Client: A phenylalanine on a beta strand stands out at the site on my target, the acetolactate synthase small subunit from Permianibacter.

The target sequence: MESVMFLTVRNNEGALERLLRVTRHRGFAVQSLQVQNSRSQDIYDVTLRLTGERATENLSRQLGKLVDVMSVNAVAEPMLLRSAV

My starting nanobody: QVQLQESGGGLVQAGGSLRLSCAASGSISSSYLMGWYRQAPGKQREFVAISFGSTTIYAGSVKGRFTISRDNAKNTVYLQMNSLEPEDTAVYYCNVARRFDQYWGQGTQVTVSA

Modelled complex:
């Protein structure tokens, strides 16, 4: 199952490292990580593409508990073969 | 509380184009993430396009045909849909997310005939 997570993350020292550590600890493989400074330079806009065997709701809650994380939104990619009913 | 109003849906022949609009009202003008989802009859709602910061993301099935854009001054997001196919027939929903809150529009029907 592939998912994309969109996060806004405060640019604190170690923030990206903590985000990735939680993600891996919860059993998700990171396929890609895109990070850009937002217009305010103090905030990262993060796009995280993941694979895993479970839905991302628990991961979203855990990432949202990080002091660095200001928002979390997750989207599952369309399922090509599952829609062939 | 945020109200979202979609417009621009309708009936179109395959190969045609439509442009959807979604205007956000109220106090949501500082929202970061705006996007479009769709739901065909008997199927789950699926992601179509998202605008987040300087990033745009498209579902594989629409990449190259659909373009999301936004006018931040008007808190409006657009979806330009080109080369429409019957499989694009669905109710299209606007979504705005800020922090941990999500807001949805009522949906606009897009029907693509052969």

Consultant: The structures and binding effects here are computed rather than measured, so they may be mistaken. Numbering runs sequentially along each chain, without an antibody scheme, and every mutation is in the nanobody.

Client: What do F52I in CDR2 and F100L and Q102P in CDR3 do?

Consultant: The starting design has no reliable placement on the target, so its contacts are unknown. This variant is a poorer predicted binder. It cannot be placed either, leaving no contacts to explain why.

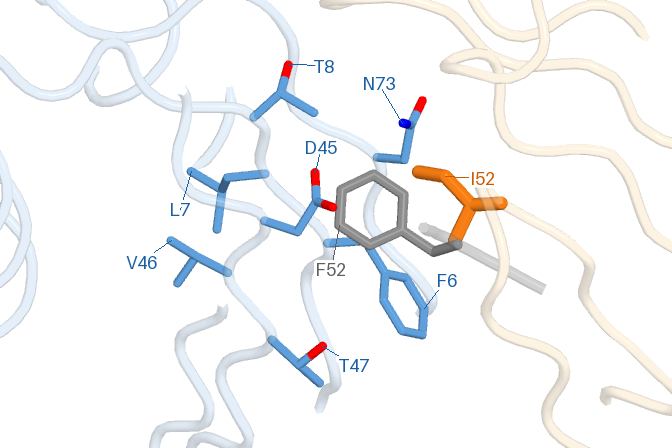
F52I near target Phe6, Thr8 and Asp45, with the old side chain gray, the new one orange and target residues blue. Only one of the repeated predictions is pictured each time, with dashes for its possible hydrogen bonds; only those that persist from model to model count as bonds in the text.

Client: And I50E in CDR2, with F100Y?

Consultant: These add a charge and a hydroxyl at positions with no known partners. Predicted affinity is lower than the start's. The binding geometry stays uncertain, as does the cause.

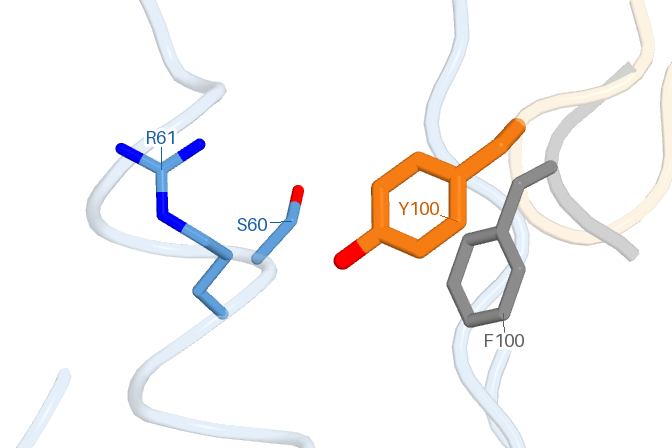
F100Y near target Ser60 and Arg61, with the old binder laid onto the new pose.

Client: What about I50Y with F52L?

Consultant: That moves an aromatic ring along CDR2, again without known contacts to consult. The modelled interaction gets weaker. No dependable pose emerges, and the start remains the working design.

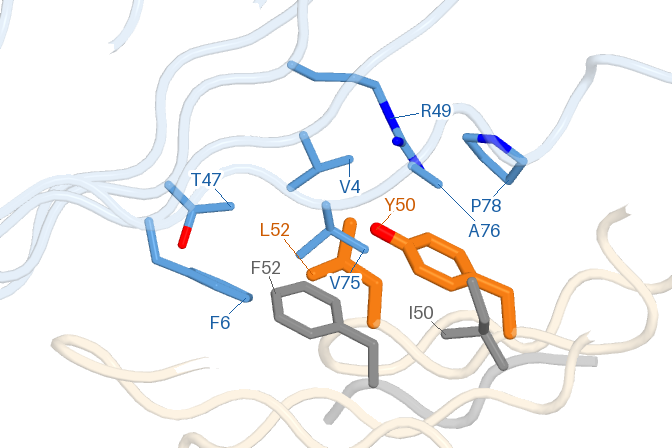
F52L and I50Y near target Phe6, Thr47 and Val75, with the old binder overlaid on the new pose.

Client: Suppose we make Y32N in CDR1 and S54R in CDR2.

Consultant: Neither old residue has an assignable partner. The variant is a better predicted binder and becomes the working design. It settles into a credible pose, with its Arg54 against target Gln36, while its Asn32 makes no consistent contact. Arginine's reach may help, though removing the bulky tyrosine could matter too.

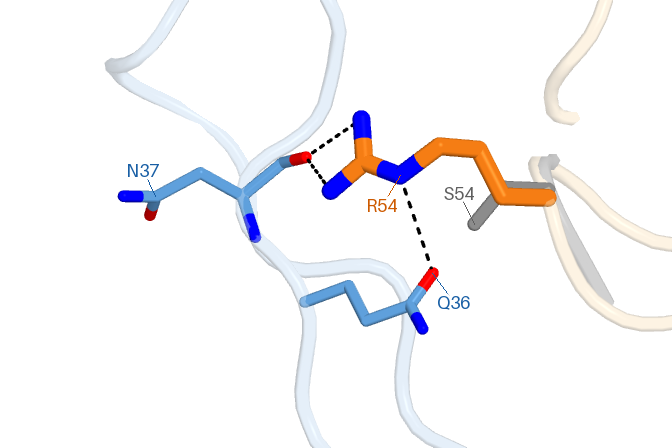
S54R beside target Gln36 and Asn37.

Client: How about adding T56Q and A97I?

Consultant: Thr56 in CDR2 has no regular partner, while Ala97 in CDR3 rests on target Asn73. Predicted affinity is lower, so the pair is dropped. The pose becomes uncertain, and I cannot tell which of the larger side chains is responsible.

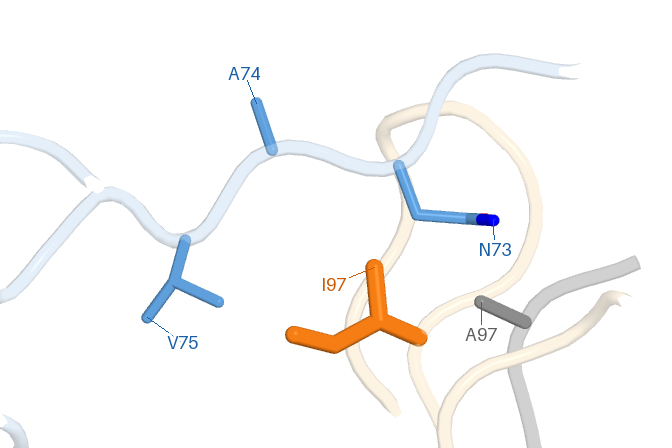
A97I beside target Asn73, Ala74 and Val75.

Client: What happens with S31A and R54G?

Consultant: Ser31 in CDR1 hydrogen-bonds to target Asp45, and the binder's Arg54 lies against target Gln36. The modelled interaction gets weaker. Ala31 loses that bond, Gly54 only grazes Gln36, and the pose shifts, breaking a backbone bond between binder Arg99 and target Val72. Removing the hydroxyl and the long side chain probably loosens the hold on this polar patch.

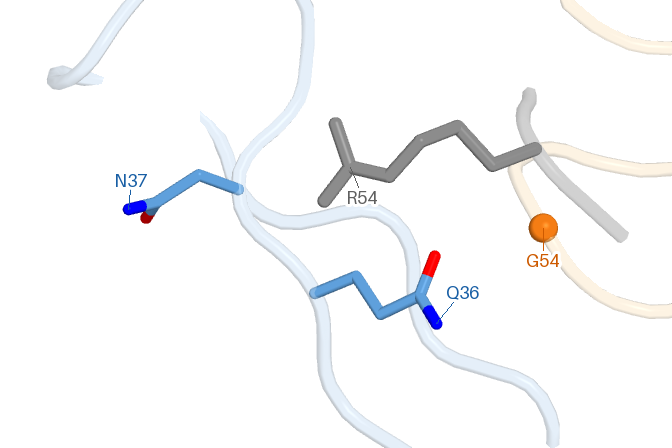
R54G beside target Gln36 and Asn37.

Client: And S31Q, I50Y and G53L together?

Consultant: The binder's Ser31 bonds to target Asp45, its Gly53 brushes that same residue, and its Ile50 sits on target Phe6 and Val75. This is a far poorer predicted binder, with no trustworthy pose. Every mutation adds bulk near the target, so crowding is plausible.

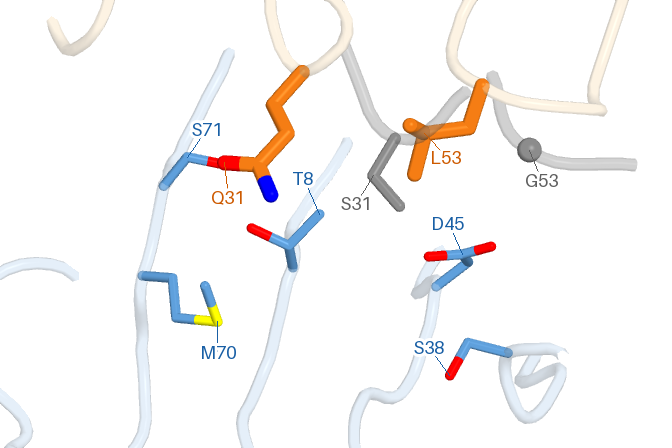
S31Q and G53L near target Thr8, Ser38 and Asp45.

Client: What about L33P in CDR1, paired with A97I?

Consultant: Leu33 touches target Phe6, and Ala97 touches target Asn73. Predicted affinity is higher, and both mutations join the working design. In a shifted pose, Pro33 and Ile97 each meet Phe6 and Asn73, with Ile97 also reaching target Val75. The binder's Asn32 and Ser31 backbone now hydrogen-bond to Asn73, although Ser31 lets go of target Asp45 and Arg54 leaves target Gln36.

Proline restricts the backbone and may shape CDR1 to fit, while isoleucine offers nonpolar surface to the phenylalanine and valine. Since A97I also appears in a losing pair, its effect cannot be judged apart from its companion.

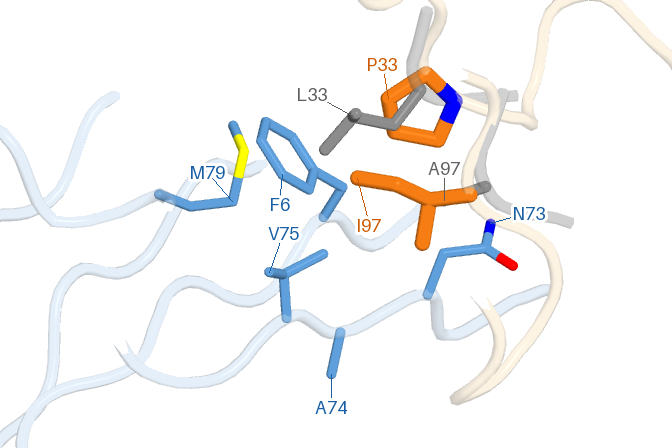
A97I and L33P near target Phe6, Asn73 and Val75, with the old binder superposed on the new pose.

Client: What do I57F, R98Q and F100L do?

Consultant: Ile57 in CDR2 skims target Phe6, Thr47 and Arg49. In CDR3, Arg98 grazes target Asn73, and Phe100 lies on target Glu57 and Ser60. The modelled interaction gets stronger, and all three are carried forward. Phe57 packs against target Gln34 and Thr47, Gln98 stays marginal, and Leu100 keeps the Glu57 contact. The broad ring may cover the strands better than isoleucine, though its contribution is not isolated.

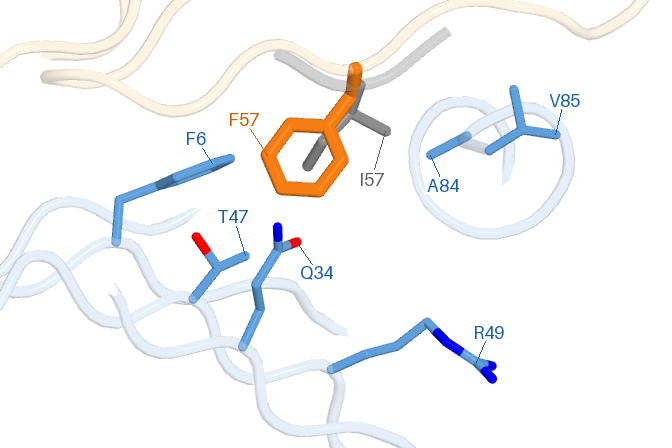
I57F near target Phe6, Gln34, Thr47 and Arg49.

Client: What if we now make P33L and R54G?

Consultant: Pro33 sits on target Phe6 and Asn73, and Arg54 now leans on target Ser38 and Arg39. Predicted affinity is far lower, and the nanobody has no clear placement. Both mutations allow more backbone freedom, which might unsettle the loops.

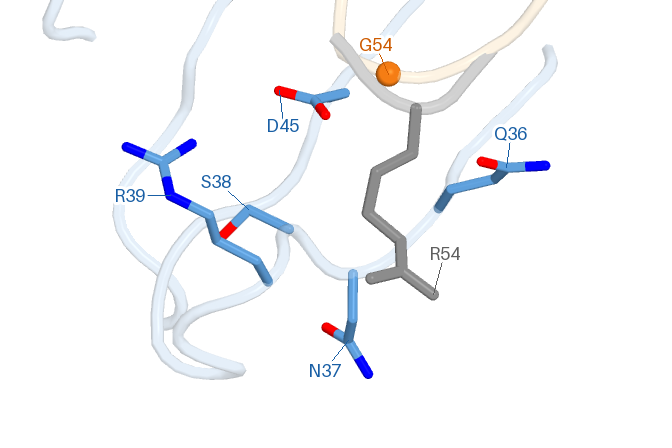
R54G near target Ser38 and Arg39, with the variant laid onto the earlier design's pose.

Client: And S31M with P33I?

Consultant: Ser31 bonds through its backbone to target Asn73, which Pro33 contacts along with target Phe6. The result is a much poorer predicted binder whose pose is unresolved. Isoleucine may fail to reproduce proline's loop shape, or methionine may be too long for its position.

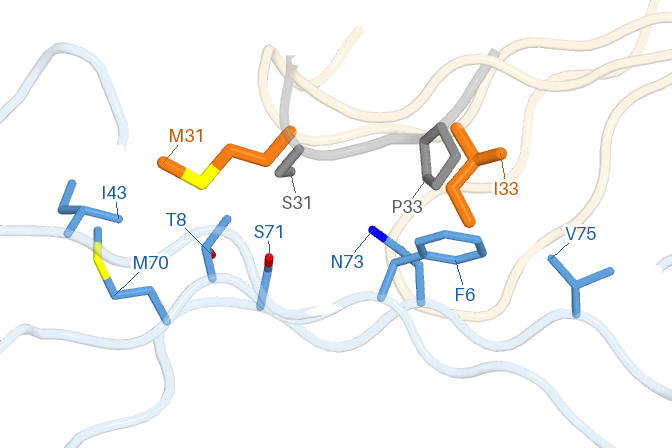
S31M and P33I near target Phe6, Thr8 and Asn73.

Client: How do S31T and T55Q fare?

Consultant: Ser31 has that backbone bond, and Thr55 in CDR2 hydrogen-bonds to target Gln36. Predicted affinity is about the same, so the working design stands. Thr31 keeps the bond and also touches target Thr8. Gln55 trades its partner for hydrogen bonds to target Thr47 and the backbones of Gln34 and Asp45. The added contacts bring no evident gain, perhaps because ordering a flexible polar side chain and stripping away its water have a cost.

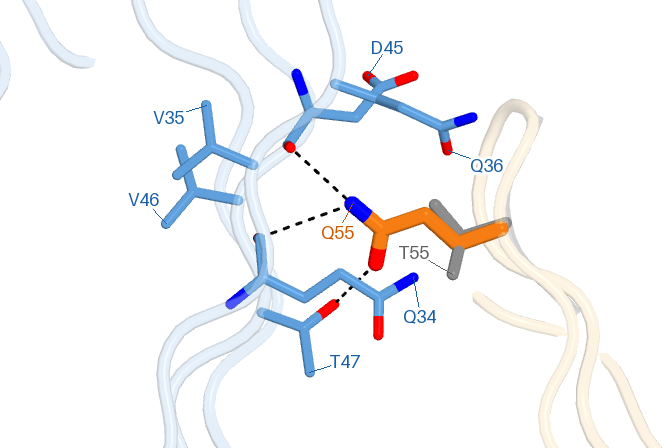
T55Q among target Gln34, Gln36, Asp45 and Thr47.

Client: What about P33Y and R99A?

Consultant: Pro33 rests on target Phe6 and Asn73, while the backbone of Arg99 bonds to Asn73 and to the backbone of target Ala74. The modelled interaction gets much weaker. Tyr33 touches the same residues as proline, but the pose moves, Ala99 disengages, and the binder's Ser31 and Asn32 lose their bonds to Asn73. Alanine can make the same backbone bonds as arginine, so I suspect the large tyrosine displaces the loops.

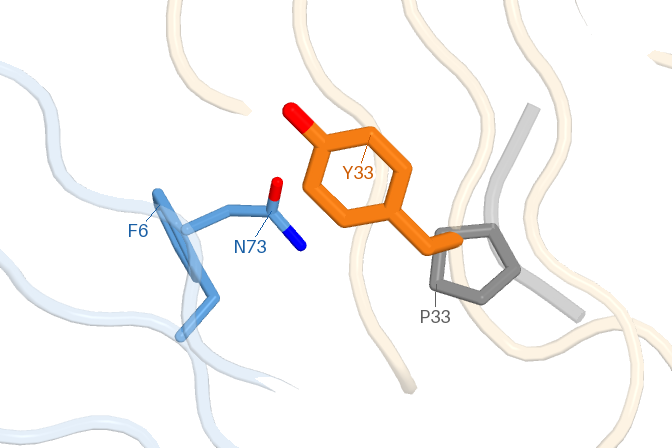
P33Y beside target Phe6 and Asn73, with the old binder overlaid on the new pose.

Client: Suppose we combine S30R, P33M and F52M.

Consultant: Ser30 has no steady partner, Pro33 meets target Phe6 and Asn73, and Phe52 spans target Phe6, Leu7, Thr8 and Asp45. This variant is a poorer predicted binder. Arg30 stays unengaged, Met33 spreads to Leu7, Thr8 and Ser71 of the target, and Met52 retains only Phe6 and Asp45. The shifted pose again loses the CDR1 bonds to Asn73. Flexible methionines may locate the loops less precisely than the rings they replace.

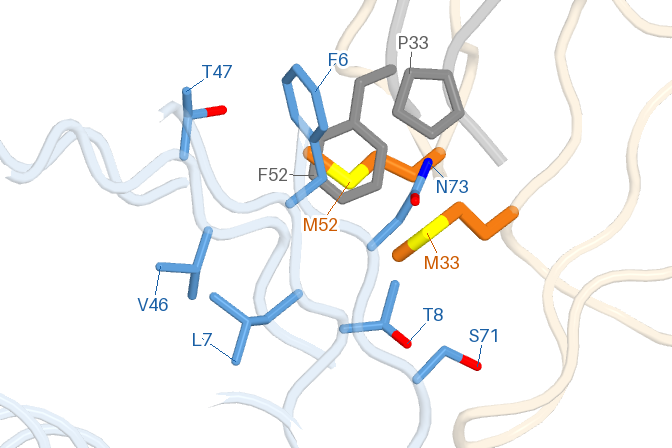
F52M and P33M near target Phe6, Leu7, Thr8 and Asn73.

Client: And F57V with L100F?

Consultant: The binder's Phe57 covers target Gln34 and Thr47, and its Leu100 touches target Glu57. Predicted affinity comes out lower. Phe100 adds contacts with target Ser60 and Ala74, but Val57 scarcely reaches Gln34. Valine is probably too short, which fits the light contact isoleucine makes there.

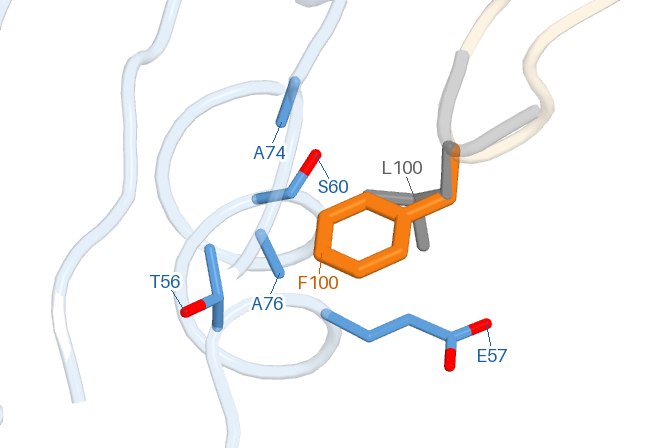
L100F near target Glu57, Ser60 and Ala74.

Client: What do Y58F and R99S do?

Consultant: Tyr58 in CDR2 brushes target Ser83 and Ala84, and Arg99 makes its backbone bonds to target Asn73 and Ala74. The modelled interaction is essentially unchanged, and neither mutation is kept. Phe58 remains peripheral and Ser99 preserves the bonds, suggesting that the main chain matters more than the charge at position 99.

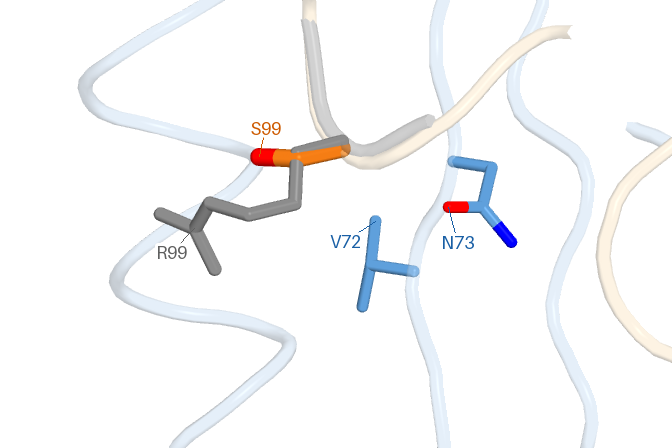
R99S beside target Val72 and Asn73.

Client: How about S31Y, P33S and G53K?

Consultant: Ser31 bonds to target Asn73, Pro33 lies against it and target Phe6, and Gly53 just reaches target Asp45. Predicted affinity is much lower. With no convincing pose, I can only suggest crowding at positions 31 and 53, or the loss of proline's rigidity.

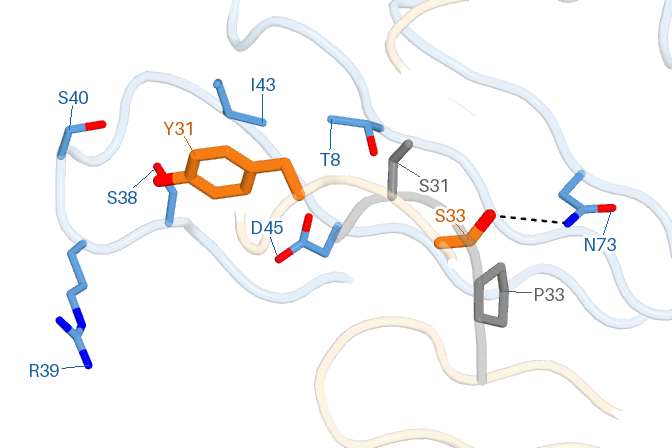
S31Y and P33S near target Thr8, Asp45 and Asn73.

Client: Which design is best overall?

Consultant: The working design carrying Y32N, L33P, S54R, I57F, A97I, R98Q and F100L. It is a far better predicted binder than the start, with a confidently modelled interface.

Its sequence: QVQLQESGGGLVQAGGSLRLSCAASGSISSSNPMGWYRQAPGKQREFVAISFGRTTFYAGSVKGRFTISRDNAKNTVYLQMNSLEPEDTAVYYCNVIQRLDQYWGQGTQVTVSA

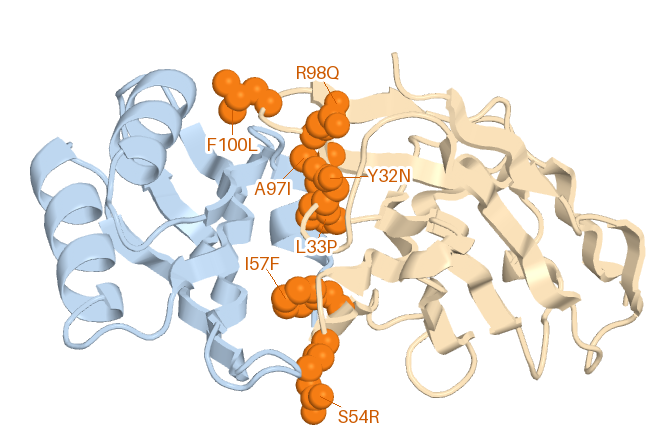
The whole final complex, with the target pale blue, the binder pale orange and side chains that differ from the start as orange spheres.

Client: So what does this target want from a binder?

Consultant: The predictions favor nonpolar packing around target Phe6 and hydrogen bonds around target Asn73. In the binder, proline at 33, phenylalanine at 52 and isoleucine at 97 supply the packing, while Asn32 and the backbones at 31 and 99 supply the bonds. Serine or threonine fits at 31, and arginine or serine at 99.

Around that core, they favor an aromatic ring at 57 over target Gln34 and Thr47, a hydrogen-bonding side chain at 55, and arginine at 54 beside the target's Ser38 and Arg39. The framework takes part too, with Tyr37 on target Met79 and Phe47 on target Leu80, Ser83 and Ala84.

They argue against replacing the binder's Pro33 or Phe52, adding much bulk at 31 or 53, putting glutamate or tyrosine at 50, or shortening 54 or 57. Because the mutations come in groups, each of these preferences remains an inference.